Student: A glycine stands out in this site, bare of any side chain just where a helix gives way to a proline-rich loop. It belongs to a mobilization protein from an unclassified Sphingomonas, possibly just one domain.

The target: MAETKLSQREKLLEQRRQLAARIAALDAREKSQERKVDTRRKILIGGAINASIKRGKFTEEQLMSILNRELFATRDREVFGLPPRPDGLTKPPRGDAANVGSDDQ

The starting nanobody, numbered sequentially along the chain: QVQLQESGGGLVQPGGSLRLSCAASGSLSSFTGNGWYRQPPGKQREWVATIFKDGRIEYADSVKGRFAISRDNAKNTVYLQMNDLKPEDTAVYYCNAGSVWSGSWGQGTQVTVSS

A model of the two together, with the target as the first chain:
Amino acid sequence: MAETKLSQREKLLEQRRQLAARIAALDAREKSQERKVDTRRKILIGGAINASIKRGKFTEEQLMSILNRELFATRDREVFGLPPRPDGLTKPPRGDAANVGSDDQ
Amino acid sequence: QVQLQESGGGLVQPGGSLRLSCAASGSLSSFTGNGWYRQPPGKQREWVATIFKDGRIEYADSVKGRFAISRDNAKNTVYLQMNDLKPEDTAVYYCNAGSVWSGSWGQGTQVTVSS
């Protein structure tokens, strides 16, 4: 009697673990698709800005000013030939209701 | 894509001087900035100096007054004059060119400061 209840409980716990693993796999697949769409959106934004610069409707100086202001990590800045920030910051300042984790993967 | 090649590295005694060159396969005048970086043994790459398109120059604090960056657009070459060299300047030196849409790194040149 007690061994039978323990065996049934162990089977139910294993089924729960298996279902949780399947749910996690489905969630991971959905999250991967969301990241792909987000990446595509960023690429399209960059392409549109580049086309606007080529047509003379936006300037490289304007874009560089945005990059110099908004990029903090030294590794990100060096992609564009920018030195480390003169203010020494390597992360955006945290503000009220900041987008904490909004660009997290 | 512009290719970059560093040269002028070597072994030098403390207090000595070296001049590094970074030759580009194409025009440097379109890049927003040209820079020098270095990777000391067992450490992460660190910024050394940048010369901007408009001619402004910035140096890391550790090299101010000892190093001088310059650019010759006619030769598509960036230079780093390194004076009063110290053992802590020992590193592989990389040149970099960057713009809004493109960037390039050289392969590196070794600088060793040792007695």

Tutor: That is the target's Gly81. Every structure and outcome here is computed, so binding is predicted rather than measured. Initially, the binder's Trp47, Thr50 and Phe52 rest on the target's Pro83. Its Thr32, Val100 and Trp101 cover a helical patch of Asn50, Ile53, Leu63 and Met64, while its Tyr37, Arg45 and Trp105 meet the target's Glu78.

Student: Substitutions go into the binder's best design so far, the incumbent. Are serine in place of Gly33, arginine in place of Thr50 and serine in place of Phe52 expected to enhance or reduce affinity?

Tutor: They are expected to reduce it. No reliable pose emerges. Thr50 and Phe52 both lie against the target's Pro83, so disturbing that nonpolar contact may be responsible.

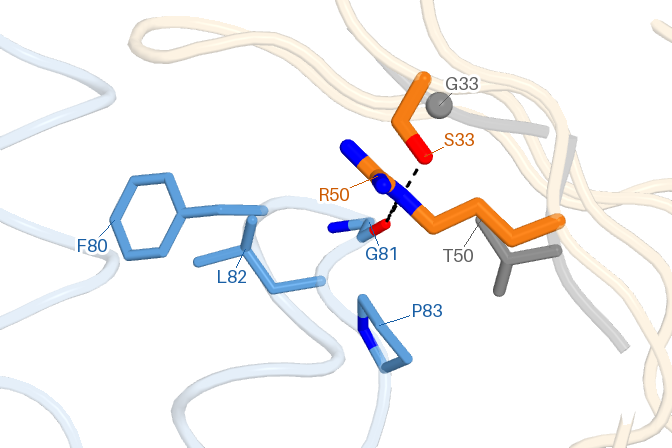
Arg50 and Ser33 near target residues Phe80 to Pro83, with old side chains gray, new ones orange and the target blue. Dashes in these pictures mark polar contacts in a single prediction; the text goes by what most predictions agree on, which may be fewer bonds.

Student: With tyrosine in place of Thr32, glutamine in place of Glu58 and tyrosine in place of Trp101, is the predicted binder stronger or weaker?

Tutor: Stronger, and this becomes the incumbent. In CDR1, Tyr32 keeps the target's Met64 and adds Leu82. In CDR3, Tyr101 trades Ile53 and Leu63 for Glu60 and hydrogen-bonds to Asn50. Gln58 only grazes the prolines. The credit cannot be divided.

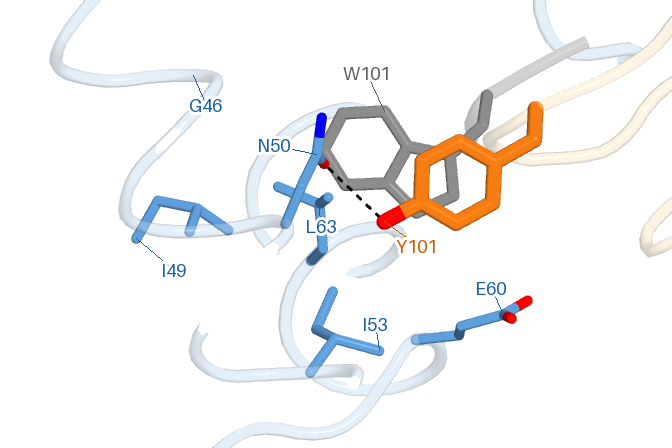
Tyrosine in place of Trp101, near the target's Asn50, Ile53, Glu60 and Leu63.

Student: Does the variant with arginine in place of Gly33 bind more tightly in the prediction?

Tutor: No, predicted binding is weaker. Arginine hydrogen-bonds to the target backbone at Phe80 and Gly81, but the pose shifts. Despite a new salt bridge from the binder's Lys53 to Glu61, all three framework contacts with Glu78 disappear. The long side chain probably needs too much room.

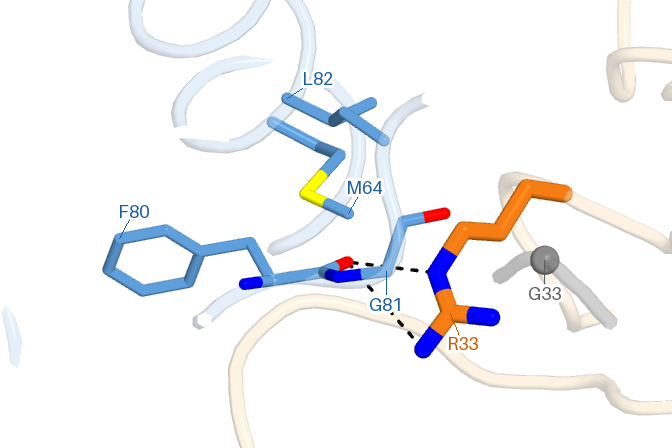
Arginine in place of Gly33, near the target's Met64, Phe80, Gly81 and Leu82.

Student: Does leucine in place of Tyr32, Tyr101 and Ser102 improve predicted binding, or is it a liability?

Tutor: It's a large predicted liability. Leu32 loses the target's Leu82, Leu101 still touches Asn50 but cannot hydrogen-bond to it, and Leu102 finds no lasting partner. New polar contacts with Glu60 and Glu61 apparently do not compensate.

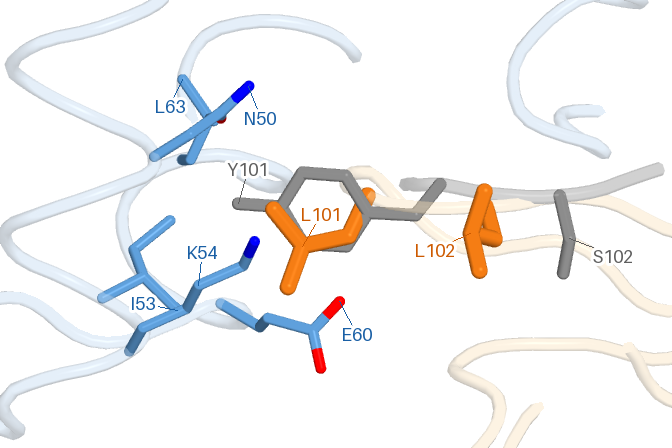
Leu101 and Leu102, with the target's Asn50, Ile53, Lys54 and Glu60.

Student: Does leucine in place of Gly103 give better predicted affinity than the incumbent has?

Tutor: Yes, better predicted affinity, and it is carried forward. Where glycine makes no steady contact, leucine brushes the target from Glu78 to Gly81. The binder's Gln58 settles onto Pro86, while Tyr37 leaves Glu78. Such light contacts do not fully explain the gain.

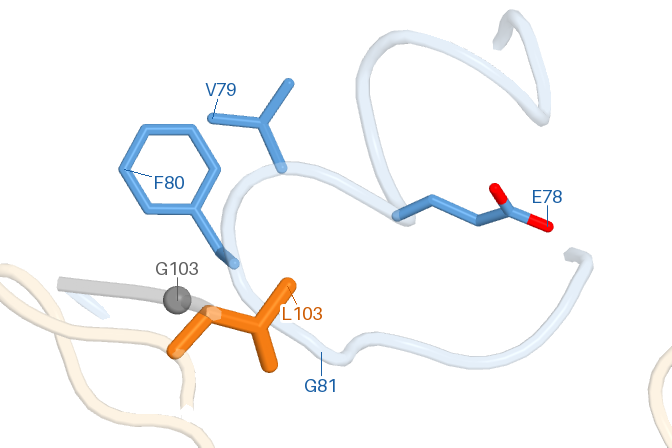
Leucine in place of Gly103, beside target residues Glu78 to Gly81.

Student: What is expected of aspartate in place of both Ser99 and Val100, with serine in place of Leu103?

Tutor: A sharp reduction in expected affinity, with no dependable pose. Val100 normally sits against the target's Glu60, Leu63 and Met64. Acidic side chains plausibly suit neither that greasy patch nor its glutamate, and the helpful leucine goes too.

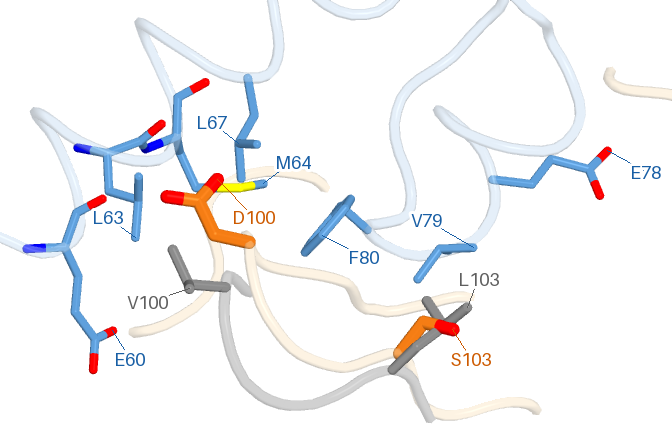
Asp100 and Ser103 laid onto the incumbent's pose, near the target's Glu60, Leu63, Met64 and Val79.

Student: With glutamine in place of Thr50, leucine in place of Asn96 and phenylalanine in place of Tyr101, is the modelled binder stronger or weaker?

Tutor: Much weaker in the model. Gln50 hydrogen-bonds to the target's Gly81 backbone and Leu96 leans on the same glycine, but Phe101, lacking a hydroxyl, loses the bond to Asn50. That loss may matter, though it is not isolated.

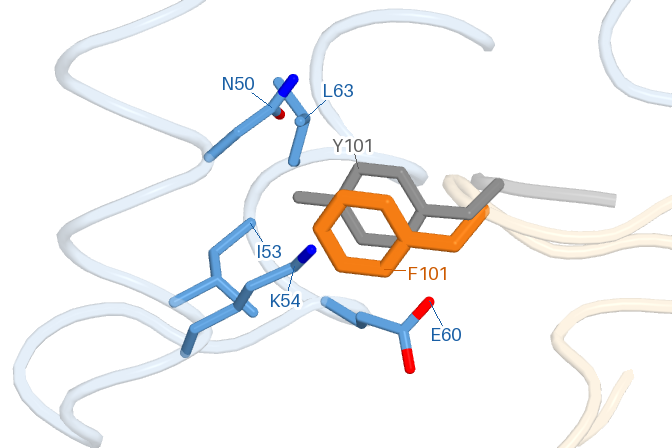
Phenylalanine in place of Tyr101, near the target's Asn50, Ile53, Lys54 and Glu60.

Student: Is the variant with glycine in place of Ser99 predicted to bind more tightly?

Tutor: No, predicted binding is essentially unchanged, so the incumbent stays. Serine only skims the target's Met64 and Phe80. Glycine forms a backbone-to-backbone hydrogen bond with Phe80, without evident benefit.

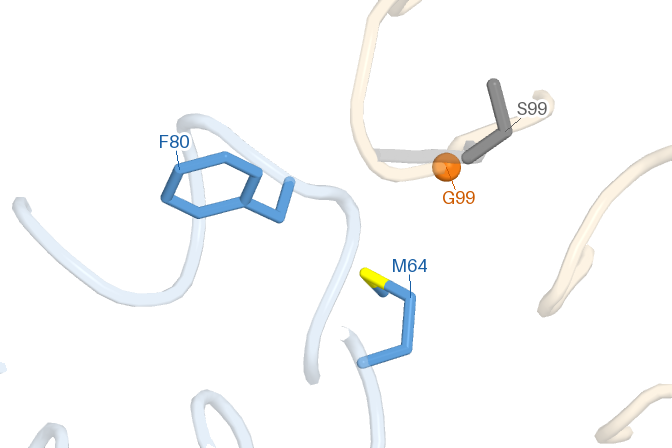
Glycine in place of Ser99, near the target's Met64 and Phe80.

Student: Do tryptophan in place of Phe52, arginine in place of Ser99 and alanine in place of Val100 help or hinder predicted binding?

Tutor: They're a predicted liability. Trp52 adds the target's Leu82 to Pro83, Arg99 forms a salt bridge with Glu60, and Ala100 keeps valine's partners. However, the binder's Gln58 leaves Pro86, and alanine may fill the Leu63 and Met64 patch less well.

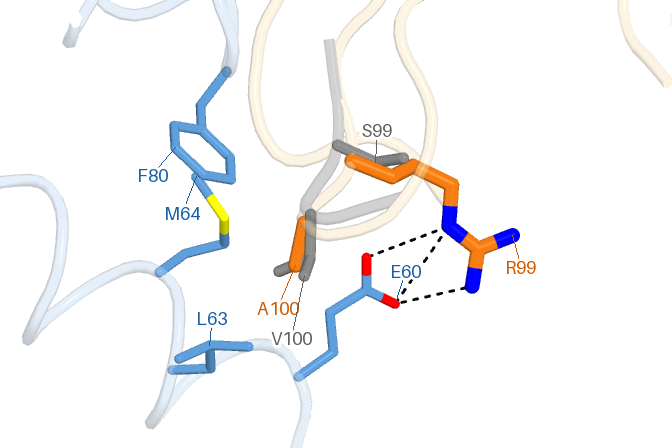
Ala100 and Arg99, near the target's Glu60, Leu63, Met64 and Phe80.

Student: Does lysine in place of Ser99 give better computed affinity?

Tutor: No, about equal computed affinity, and it is not kept. Lysine comes near the target's Glu60 without forming a salt bridge, and the binder's Val100 gains contacts to no net effect. Position 99 seems fairly tolerant.

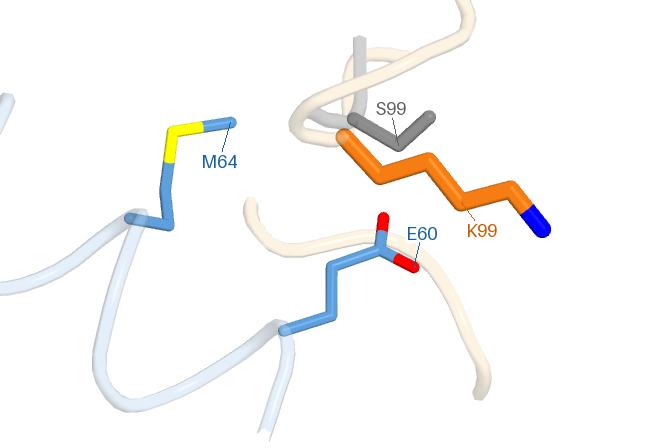
Lysine in place of Ser99, near the target's Glu60 and Met64.

Student: Are isoleucine in place of Leu28, valine in place of Gly33 and glycine in place of Ser99 expected to enhance or reduce affinity?

Tutor: They are expected to enhance it, and all three join the incumbent. Val33 now rests on the target's Gly81, whose exposed backbone can accept a compact nonpolar neighbour, and the binder's Lys53 lies against Glu61. Ile28 makes no steady contact and Gly99 alone is neutral, so valine is a plausible but unproven cause.

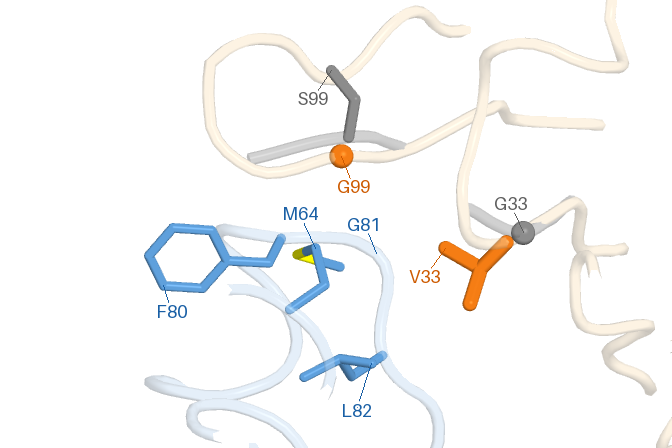
Val33 and Gly99, near the target's Met64, Phe80, Gly81 and Leu82.

Student: With tryptophan in place of Thr50, valine in place of Gln58 and asparagine in place of Leu103, is the predicted binder stronger or weaker?

Tutor: Far weaker, as predicted binding goes. Val58 gives up glutamine's contact with the target's Pro86 and its hydrogen bond to the Pro84 backbone. Trp50 reaches Gly81 while Val33 loses it, perhaps through crowding. Asn103 bonds to the Glu78 backbone, evidently too little to compensate.

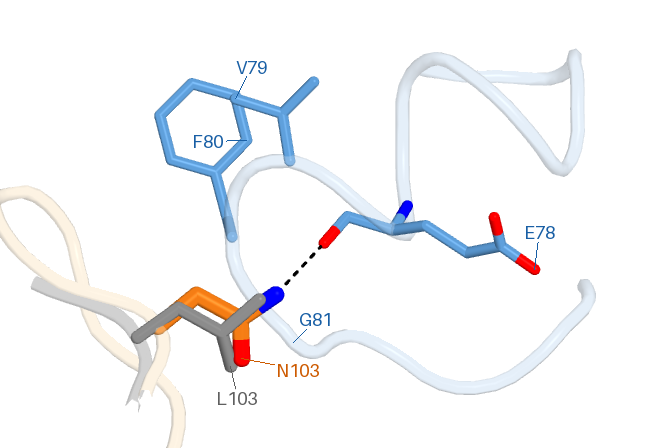
Asparagine in place of Leu103, beside target residues Glu78 to Gly81.

Student: Does the variant with phenylalanine in place of Val33, serine in place of Gly98 and isoleucine in place of Val100 bind more tightly in the model?

Tutor: No, modelled binding is much weaker. Phe33 spreads onto the target's Met64 and Leu82, Ser98 bonds to the Phe80 backbone, and Ile100 keeps the same partners. But the binder's Tyr32 loses Leu82 and its Lys53 loses the Glu61 salt bridge, suggesting that added bulk displaces existing contacts.

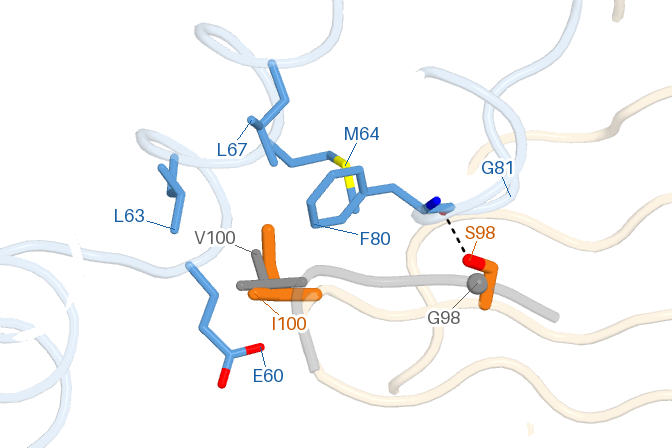
Ile100 and Ser98, near the target's Leu63, Met64, Phe80 and Gly81.

Student: Is asparagine in place of Gly98 a predicted improvement or a liability?

Tutor: A predicted liability. Glycine just brushes the target's Phe80, whereas asparagine presses on Phe80 and Gly81, and the binder's Lys53 again parts from Glu61. There may be little room for a side chain here.

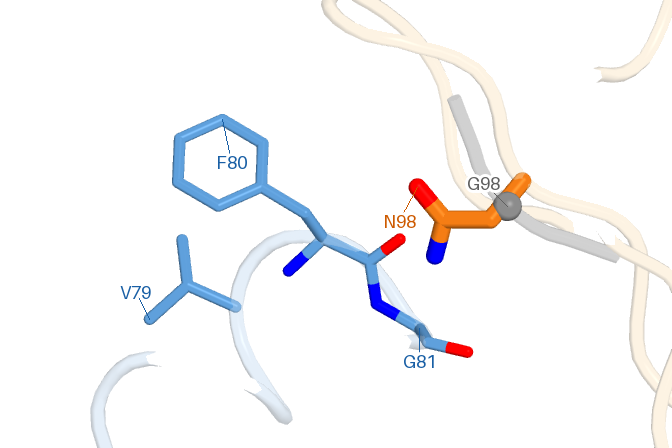
Asparagine in place of Gly98, beside the target's Val79, Phe80 and Gly81.

Student: Do serine in place of Asn96, arginine in place of Gly98 and tryptophan in place of Tyr101 give better predicted affinity?

Tutor: No, far poorer predicted affinity. Trp101 still hydrogen-bonds to the target's Asn50 but loses Glu60, and Ser96 drifts out of contact. Arg98 bonds to the Val79 backbone and covers Phe80 and Gly81, while Val33 loses Gly81, again suggesting crowding.

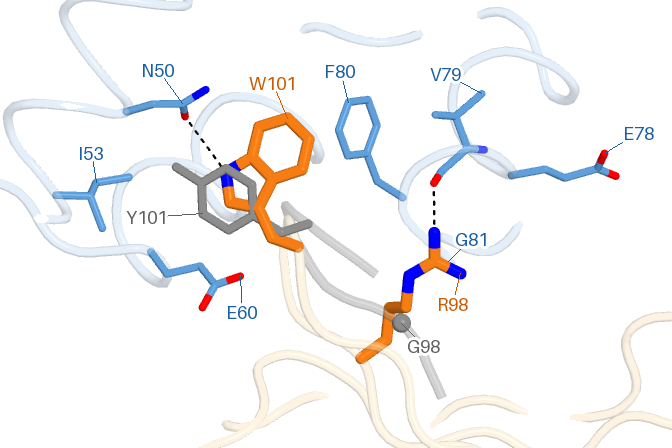
Trp101 and Arg98, near the target's Asn50, Glu60, Phe80 and Gly81.

Student: Are alanine in place of Val33, asparagine in place of Asp54 and alanine in place of Arg56 expected to enhance or reduce affinity?

Tutor: They are expected to do neither, so the incumbent stands. Ala33 touches the target's Gly81 only lightly, and neither CDR2 position has a firm contact to lose. Valine itself therefore seems not to be essential.

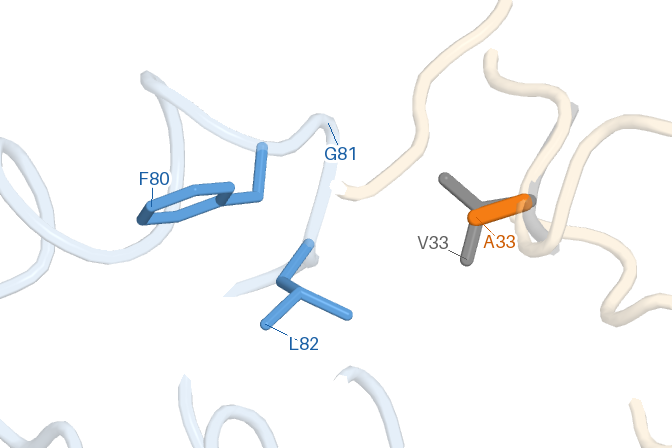
Alanine in place of Val33, near the target's Phe80, Gly81 and Leu82.

Student: With leucine in place of both Thr50 and Arg56, and isoleucine in place of Leu103, is the computed binder stronger or weaker?

Tutor: Much weaker in the computation. Leu50 retains the target's Pro83, Leu56 has no partner, and Ile103 grazes the same residues as leucine. Yet the binder's Gln58 loses both Pro84 and Pro86, possibly because the larger residue at 50 disturbs the fit against that loop.

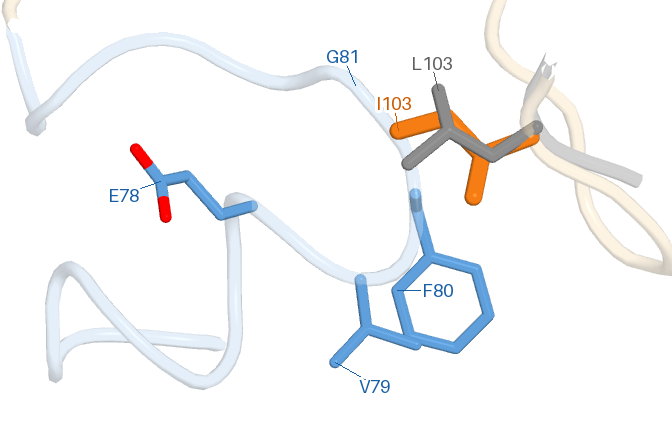
Isoleucine in place of Leu103, beside target residues Glu78 to Gly81.

Student: Is the variant with alanine in place of Thr50, aspartate in place of Gly98 and alanine in place of Gly99 predicted to bind more tightly?

Tutor: No, predicted binding is far weaker, and no pose can be trusted. Alanine offers the target's Pro83 less surface, and aspartate puts a charge in the apparently tight space beside Phe80. Either could contribute.

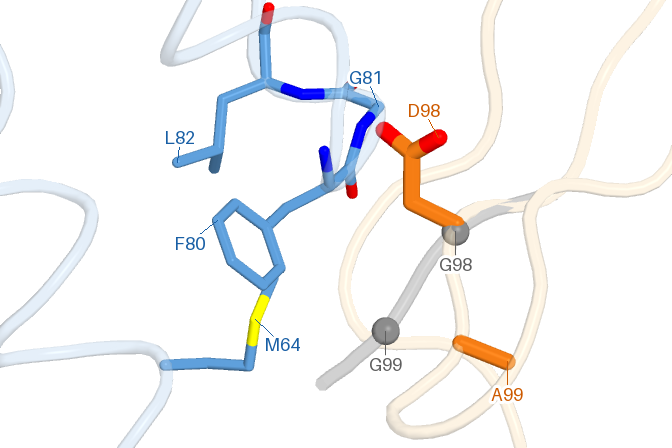
Asp98 and Ala99 laid onto the incumbent's pose, near the target's Met64, Phe80 and Gly81.

Student: Which design is best overall, and what does this target want?

Tutor: The incumbent carrying Ile28, Tyr32, Val33, Gln58, Gly99, Tyr101 and Leu103. It is predicted to bind far better than the start, with moderate confidence in its interface.

Its sequence: QVQLQESGGGLVQPGGSLRLSCAASGSISSFYVNGWYRQPPGKQREWVATIFKDGRIQYADSVKGRFAISRDNAKNTVYLQMNDLKPEDTAVYYCNAGGVYSLSWGQGTQVTVSS

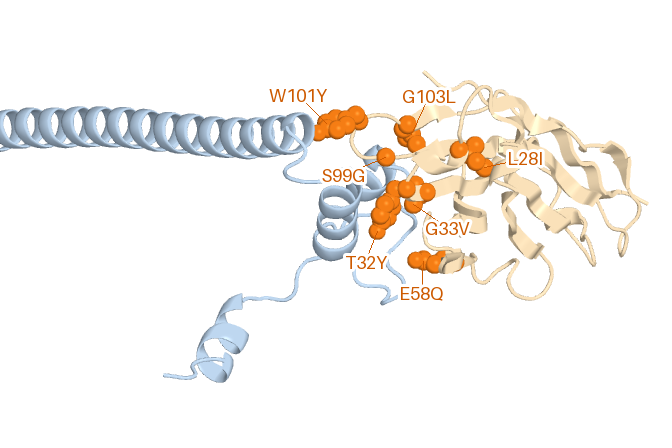
The whole final complex, target pale blue and binder pale orange, with side chains that differ from the start as orange spheres.

Tutor: On the target's helices, the predictions favor an aromatic Tyr32 spanning Met64 and Leu82, a nonpolar Val100 on Leu63 and Met64, Tyr101 hydrogen-bonding to Asn50, and Lys53 paired with Glu61. Along its loop, they favor Trp47, Thr50 and Phe52 around Pro83, with polar Gln58 reaching Pro84 and Pro86. Every variant replacing Thr50 fares worse, though always alongside other substitutions.

Near the target's Phe80 and Gly81, they favor valine or alanine at binder position 33, glycine at 98 and leucine at 103. They disfavor bulk at 33 or 98, acidic residues from 98 to 100, and new hydrogen bonds that come at the cost of established contacts.